# Fitting a minibinder to a Clostridium DUF3785 protein

How can a small helical protein cover aromatic rings while also satisfying the charged side chains around them? That is the problem posed by this site on a DUF3785 domain-containing protein from Clostridium. All structures and binding changes here come from computer prediction rather than measurement.

Target: MIYKFKFEDKEYTLEEENLEYFANDENEELQEFDTEKVLELLSNSNEAEFQNAYYESCCSNCRAGKEEKKKVFDFLEFYFYAYGKNNKFITSSIDNQYDKKSFTRLNREGIVDKSYLVTVIVCKNCGMYSIEVEEFEL

Starting 80-residue binder: NHGAPLSRDEFEYIADMLTLRFIRIVRRRLSPNTIPNLEALLRDVEGYLANARRQGQGAAVARFERLRDETRAALRRARQ

Structure prediction before any mutation:
């Protein structure tokens, strides 16, 4: 699975080969939710909107800004919700099949029982990216 | 817009999305746009809060009140 997007006239390509890490929630791991699922969701969504993010550590791959002694390093971020039941992925806030359904509604209907915040982080220089998943109470 | 009659399900969805918008603002470090973004978010939250109150939607009211308070606190911190 490959996901492409543009930001400020630069094209970024997210694929398995340029993933740095996938960090699932350490206590409430979301099963059946991996990099391929994330790329599929992003590719099928028209809601992904990456924004500038500024980190205190440089990209581990390209180290852009390290030799210049920068204190702040340039990344892109996108956040979305993932929803699970019994610690298995069911749907997300960017899943076009569940358009405009709240976590609370899905929970009331018995479809999901837990929500997670998903963060996709992209280095602006080399395009290496990471995915973080943490339980997030709605 | 915030003035339209909304169902319980619509208020719940809007609250989820405004919460996500809040997260995107406050987790961005060193952004020059934090204050204007929080100010815009606060206006939207207050609009939906007023609408939820007019509709008698108590759960939505409580949720928007919490988000309003969190947004105000974040705005105070950003202005220091």
């Amino acid at each position: 699975m490959i996901y492409k997007f543009k930001f400020e006239d630069k094209e970024y390509t997210l694929e398995e080969e340029n993933l740095e890490y996938f960090a699932n929630d350490e206590n409430e791991e979301l099963q059946e939710f991996d990099t391929e699922k994330v790329l599929e969701l992003l590719s099928n969504s028209n809601e992904a909107e990456f924004q500038n993010a500024y980190y205190e550590s440089c990209c581990s791959n390209c180290r852009a800004g390290k030799e210049e002694k920068k204190k702040v390093f340039d990344f892109l971020e996108f956040y979305f919700y993932a929803y699970g039941k019994n610690n298995k992925f069911i749907t997300s806030s960017i899943d076009n099949q569940y358009d405009k359904k709240s976590f609370t509604r899905l929970n009331r209907e018995g479809i999901v029982d837990k929500s997670y915040l998903v963060t996709v982080i992209v280095c602006k220089n080399c395009g290496m990216y990471s995915i973080e998943v943490e339980e997030f109470e709605l | 817009n915030h003035g339209a009659p909304l169902s319980r399900d619509e208020f719940e969805y809007i609250a989820d999305m405004l919460t996500l918008r809040f997260i995107r603002i406050v987790r961005r470090r060193l952004s020059p746009n934090t204050i204007p973004n929080l100010e815009a978010l606060l206006r939207d939250v207050e609009g939906y809060l007023a609408n939820a109150r007019r509709q008698g939607q108590g759960a939505a009211v409580a949720r928007f009140e919490r988000l309003r308070d969190e947004t105000r606190a974040a705005l105070r911190r950003a202005r220091q």

Every swap is in the binder. Each variant is compared with the parent sequence, the best design so far.

1. Binder Arg8 lies against the like-charged target Arg108, and Tyr13 against target Lys100. What verdict would you give Arg8Trp with Tyr13Asp? Very unfavourable; predicted binding drops steeply. No reliable complex emerges, so neither swap can be singled out.

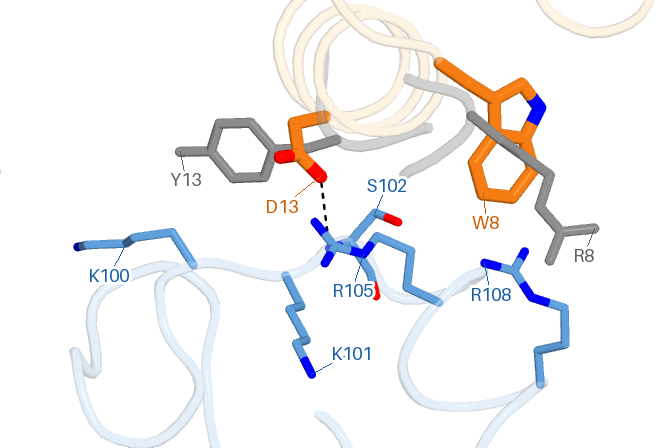
Tyr13Asp and Arg8Trp near target Lys100 and Arg108, with old side chains gray, new ones orange and target residues blue. The close-ups each come from a single predicted structure, whose polar contacts are dashed; some don't hold up in repeat predictions, and the text doesn't count them.

2. Binder Glu12 hydrogen-bonds to target Ser102, touches Thr104 and pairs with Arg108, while Ile23 meets target Tyr79, Leu117 and Phe136. Do Glu12Arg and Ile23His make a better, worse or equivalent binder? Far worse, in prediction. Its placement is uncertain, perhaps reflecting charge repulsion or a polar ring in a greasy patch.

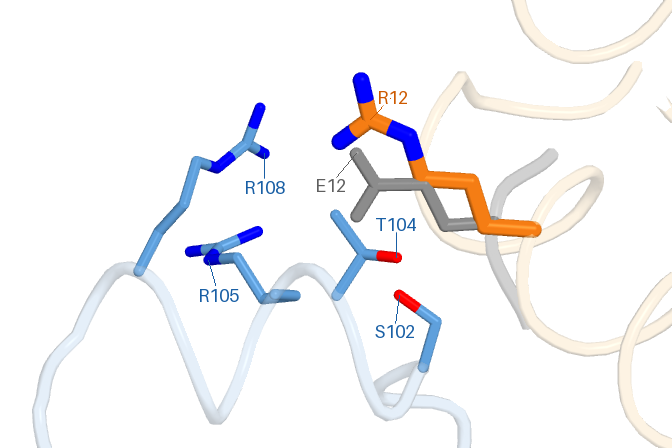
Glu12Arg beside target Ser102, Thr104, Arg105 and Arg108.

3. Binder Asp16 hydrogen-bonds to the target's Phe103 backbone and touches its Ser102 and Leu138; Arg28 bonds to target Gln51. Weaker or stronger with Asp16Asn and Arg28Met? Much weaker, the model predicts. It finds no convincing arrangement, possibly because both polar links suffer.

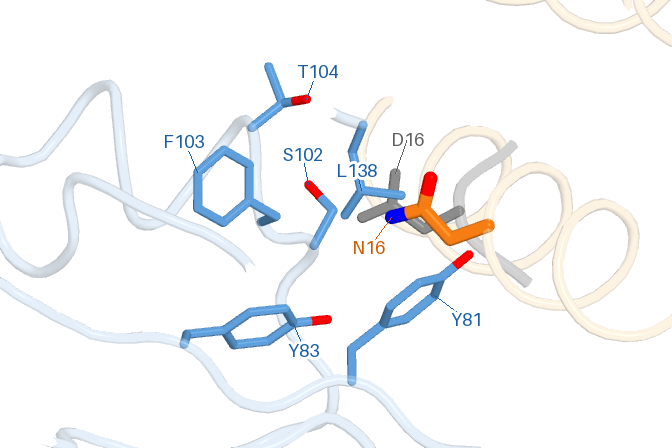
Asp16Asn among target Tyr81, Ser102, Phe103 and Leu138.

4. Binder Arg27 rests on target Tyr79 and pairs with Glu134, while Arg63, in the third helix, grazes target Thr104 and Leu138. Do Arg27Met and Arg63Lys improve the binder? Apparently not; predicted binding worsens. Met27 keeps the tyrosine contact and Lys63 bonds to Thr104, but the salt bridge disappears, as do contacts with target Ser102. Those losses may outweigh the gain.

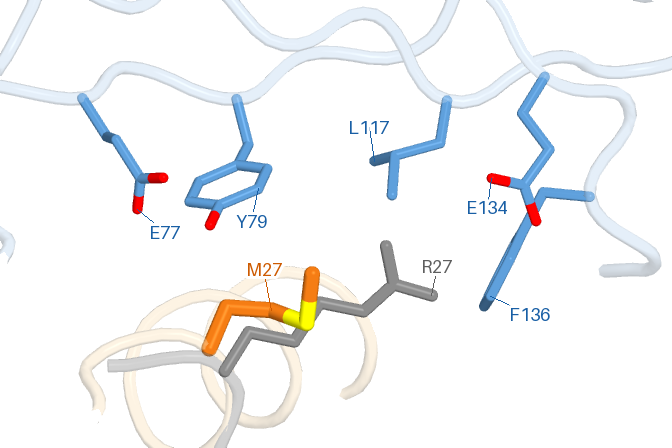
Arg27Met beside target Tyr79 and Glu134.

5. Tyr13Arg and Asp16Lys replace the partners of target Lys100 and Phe103. What happens to complex formation? It is predicted to be strongly disfavoured. No dependable geometry results; the added positive charges probably suit this already basic region poorly.

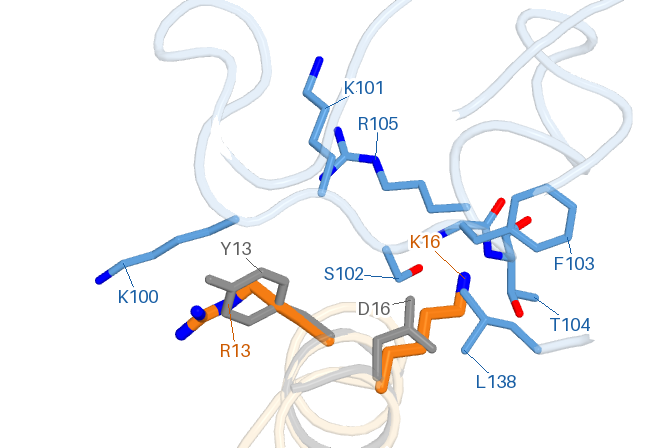
Asp16Lys and Tyr13Arg, overlaid on the earlier design's pose, near target Lys100, Phe103 and Arg105.

6. Binder Leu20 nestles against target Tyr79, Phe80 and Tyr81, and Arg8 neighbours target Arg108. Does binding rise after Arg8Trp and Leu20Phe? No, it is predicted to fall sharply. The contacts cannot be trusted; either ring might crowd the interface, and Trp8 also featured in the first setback.

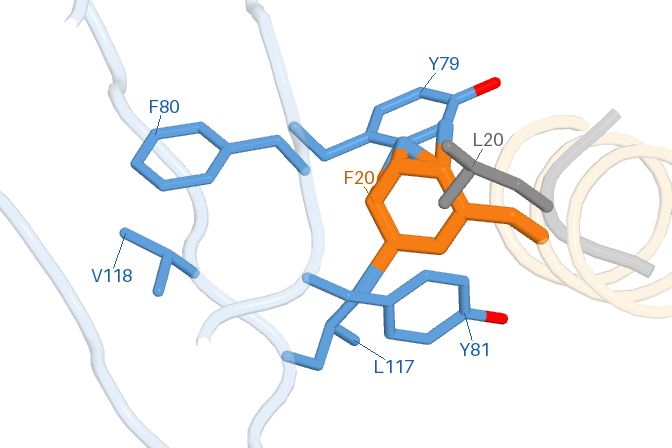
Leu20Phe against target Tyr79, Phe80 and Tyr81.

7. Binder Asp9 forms salt bridges with target Arg105 and Arg108, while Arg63 skims target Thr104. How would you judge Asp9Ser with Arg63Lys? Very unfavourable; modelled binding goes far down. Lys63 again bonds to Thr104, but Ser9 scarcely reaches the arginines, making the lost charge pairing the likelier cause.

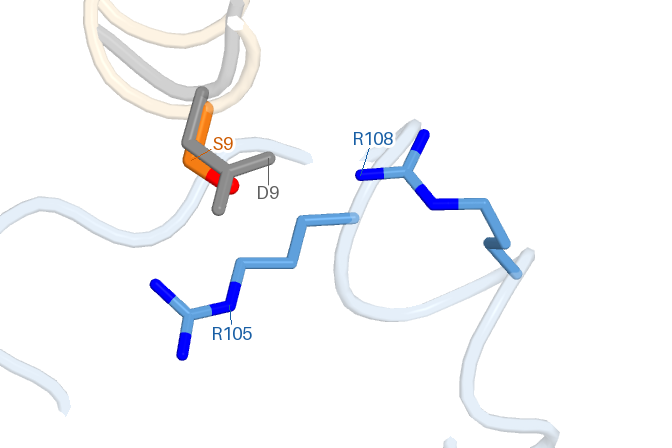
Asp9Ser facing target Arg105 and Arg108.

8. Leu20Arg alters the contact with target Tyr79, Phe80 and Tyr81, and Arg29Gln a glancing one with target Tyr54 and Tyr55. Better, worse or equivalent? A far worse binder is predicted. It has no well-defined position, plausibly because burying a charge at position 20 is costly.

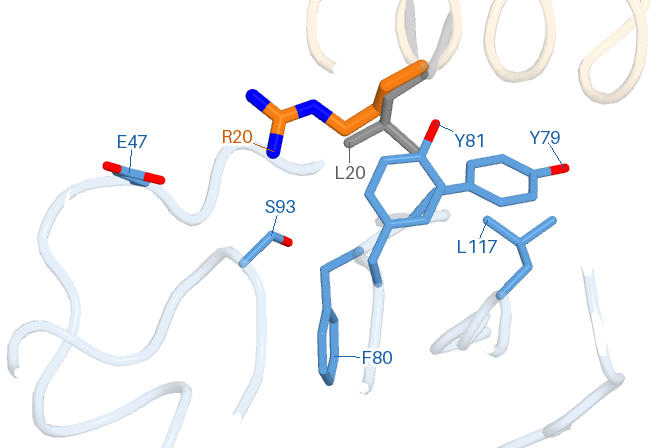
Leu20Arg, overlaid on the earlier design's pose, near target Tyr79, Phe80 and Tyr81.

9. Binder Ala4 has no stable partner, while Ile23 touches target Tyr79, Leu117 and Phe136. Weaker or stronger with Ala4Gly and Ile23Val? Stronger, by prediction, and both swaps enter the parent sequence. Gly4 remains unengaged and Val23 keeps the same neighbours. Valine may fit more comfortably, but the contacts do not explain the gain.

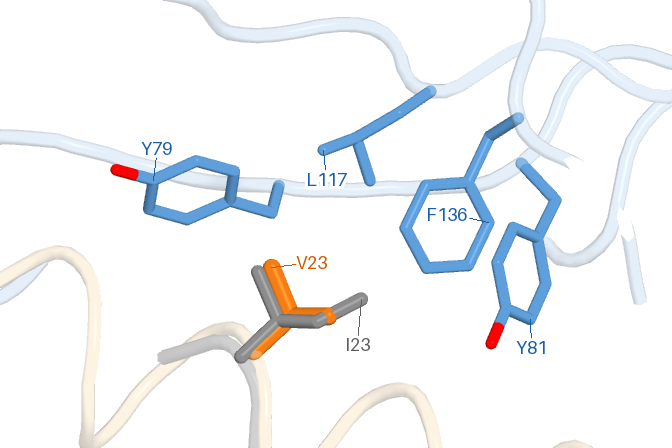
Ile23Val among target Tyr79, Leu117 and Phe136.

10. Binder Arg8 still sits near target Arg108, and Leu20 against target Tyr79, Phe80 and Tyr81. Do Arg8Asp and Leu20Met help? It appears not; computed binding worsens. Asp8 finds no lasting partner, while Met20 keeps the aromatic contacts and adds target Leu117. The contacts offer no clear cause, though methionine's flexibility may carry a cost.

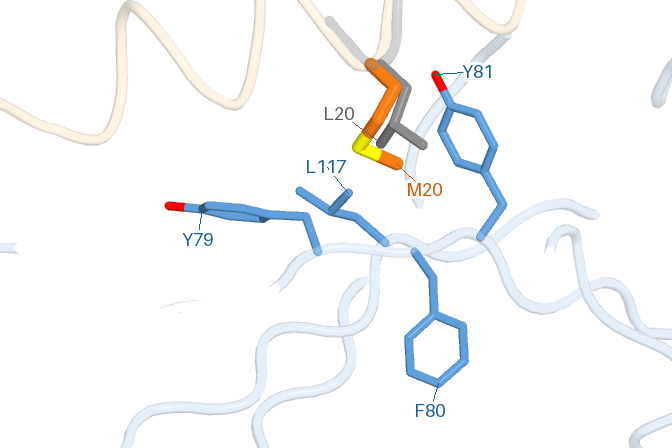
Leu20Met beside target Tyr79, Phe80, Tyr81 and Leu117.

11. Binder Glu12 engages target Ser102, Thr104 and Arg108, and Met17 leans on target Tyr81. How do Glu12Asp and Met17Arg affect complex formation? It is predicted to be heavily disfavoured. Arg17 pairs with target Glu47 and Arg29 with target Glu56, but Asp12 retains only Thr104. Aspartate seems too short to reach glutamate's other partners.

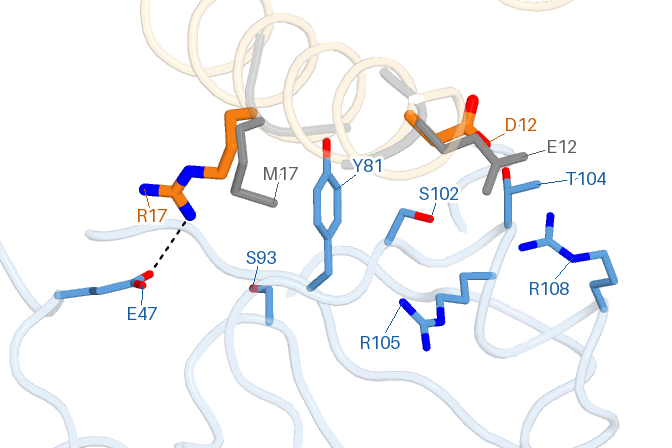
Glu12Asp and Met17Arg with target Glu47, Tyr81, Ser102, Thr104 and Arg108.

12. Binder Met17 touches target Tyr81, and Arg28 hydrogen-bonds to target Gln51. Does binding rise after Met17Arg and Arg28Asn? Yes, predicted binding rises greatly, and both swaps join the parent sequence. Arg17 pairs with target Glu47, while Asn28 bonds to the target backbone at Asn52 and Tyr54 and touches Ala53. Binder Arg24 trades a hydrogen bond with target Tyr79 for one with Gln51. The short amide may secure the loop while the salt bridge holds the helix, although neither swap is tested alone. Arg17's presence here also points to Asp12 as the previous variant's problem.

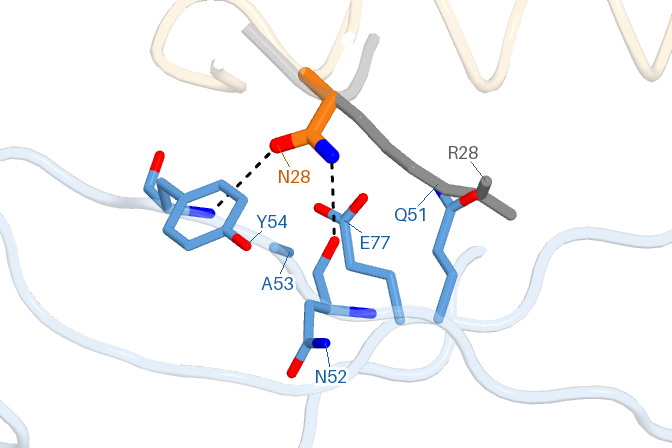
Arg28Asn alongside target Gln51, Asn52, Ala53 and Tyr54.

13. Binder Thr19 meets target Phe136 and Leu138, and Leu30 lies against target Tyr54, Tyr55, Glu56 and Val72. What is your verdict on Thr19Phe with Leu30Gly? Very unfavourable; predicted binding plunges. Phe19 keeps the same partners, but Gly30 offers only a backbone hydrogen bond to Tyr54, and binder Asp16 and Arg24 lose contacts. Missing leucine bulk, a wedging phenylalanine or both could be responsible.

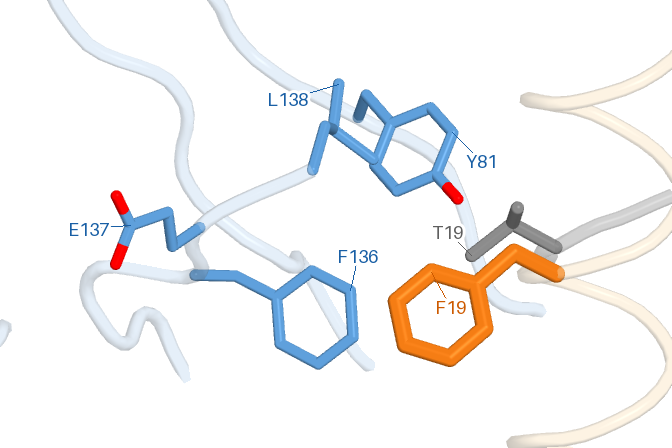
Thr19Phe near target Phe136 and Leu138.

14. Binder Thr19 touches target Phe136 and Leu138, and Val23 now meets target Tyr79 and Phe136. Is the binder with Thr19Ile and Val23Ala better, worse or equivalent? About equivalent in the model, so the parent sequence stays. Ile19 holds its neighbours, Ala23 only brushes the target, and binder Arg27 gains target Leu117. Small packing gains and losses may cancel.

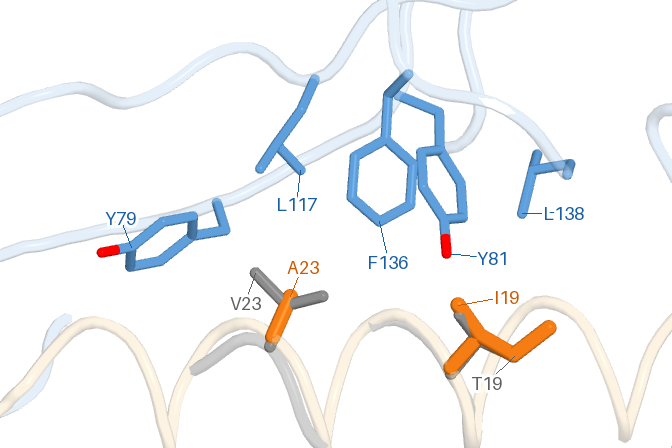
Thr19Ile and Val23Ala with target Tyr79, Leu117, Phe136 and Leu138.

15. Binder Arg17 pairs with target Glu47, and Asn28 bonds to the target backbone. Weaker or stronger with Arg17Gln and Asn28Arg? Much weaker, by prediction. Gln17 has no steady partner, Arg28 turns to target Tyr55 and Glu77, and binder Arg24 loses its bond to target Gln51. Even a new salt bridge, to Glu77, apparently cannot repay these losses.

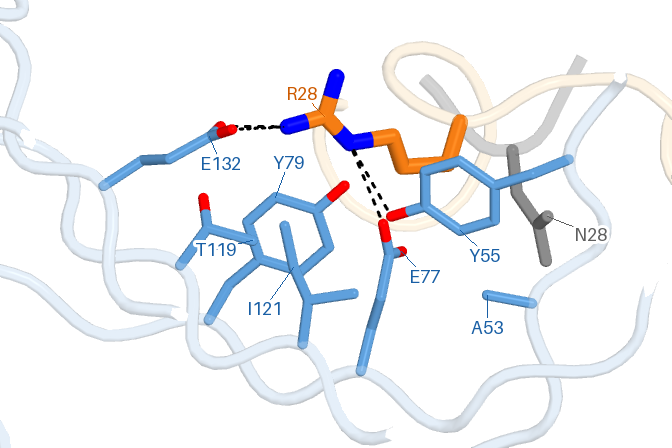
Asn28Arg near target Ala53, Tyr55 and Glu77.

16. Binder Asp16 and Asn28 both hydrogen-bond to the target backbone through their side chains. Do Asp16Gly and Asn28Gly improve matters? It appears not; modelled binding worsens greatly. Gly16 keeps only its own backbone's bond to target Tyr81, Gly28 disengages, and binder Thr19 loses target Leu138. Glycine probably removes polar anchors and may also loosen the helix.

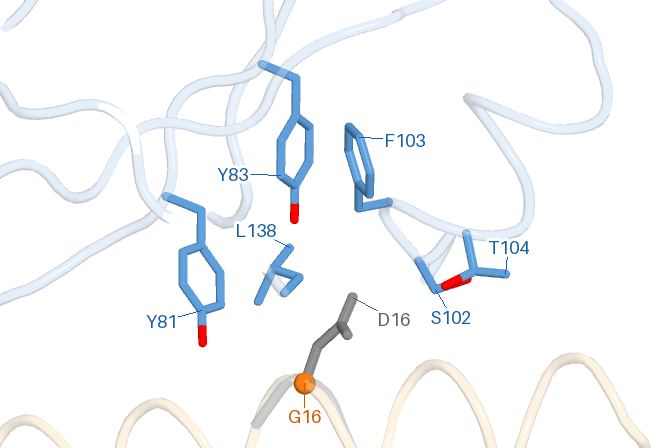
Asp16Gly beside target Tyr81, Ser102, Phe103 and Leu138.

17. Binder Leu30 contacts target Tyr54, Tyr55, Glu56 and Val72, and Ser31 shares Tyr54. What do Leu30Lys and Ser31Leu do to complex formation? It is predicted to be disfavoured. Lys30 retains just Tyr54 and Val72, and Leu31 makes only glancing contact, suggesting a less snug loop.

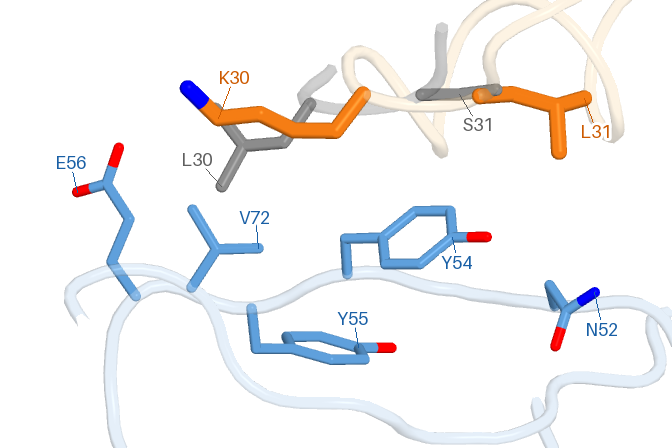
Leu30Lys and Ser31Leu with target Tyr54, Tyr55, Glu56 and Val72.

18. Binder Phe22 has no consistent target contact, while Arg29 pairs with target Glu56. Does binding rise after Phe22His and Arg29Pro? No, predicted binding stays about flat, and neither swap is kept. Neither new residue engages the target steadily, so this salt bridge seems dispensable.

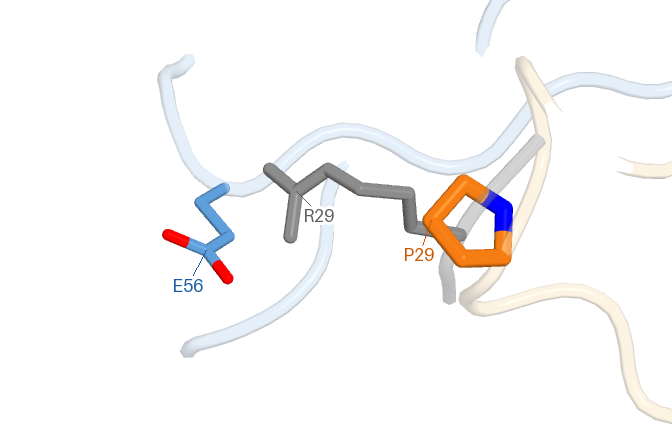
Arg29Pro near target Glu56.

The best design overall is variant 12, carrying Ala4Gly, Met17Arg, Ile23Val and Arg28Asn. Its interface is confidently modelled, and its predicted binding is far better than the starting design's.

Final sequence: NHGGPLSRDEFEYIADRLTLRFVRIVRNRLSPNTIPNLEALLRDVEGYLANARRQGQGAAVARFERLRDETRAALRRARQ

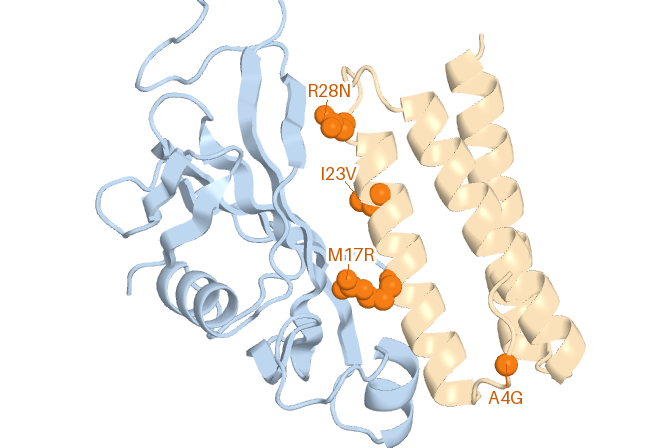
The whole final complex, with target pale blue, binder pale orange and changed side chains as orange spheres.

What does this target want? Because the swaps came in pairs, individual preferences are inferences. The predictions favour a first helix with acidic Asp9 and the longer Glu12 facing the target's Arg105 and Arg108 patch, and Asp16 bonding to the target's Phe103 backbone. Further along, they favour moderately sized aliphatic side chains, Leu20 and Val23, against the target's aromatic surface, with Arg17 and Arg27 reaching target Glu47 and Glu134. In the binder's following loop, they favour a short amide at 28 for backbone hydrogen bonds and leucine at 30 for packing.

The predictions argue against neutralising, shortening or reversing those acids, putting a charge or ring at binder position 20, and stripping contact residues to glycine. They also caution against valuing every salt bridge equally, since where it sits seems to matter more than its presence.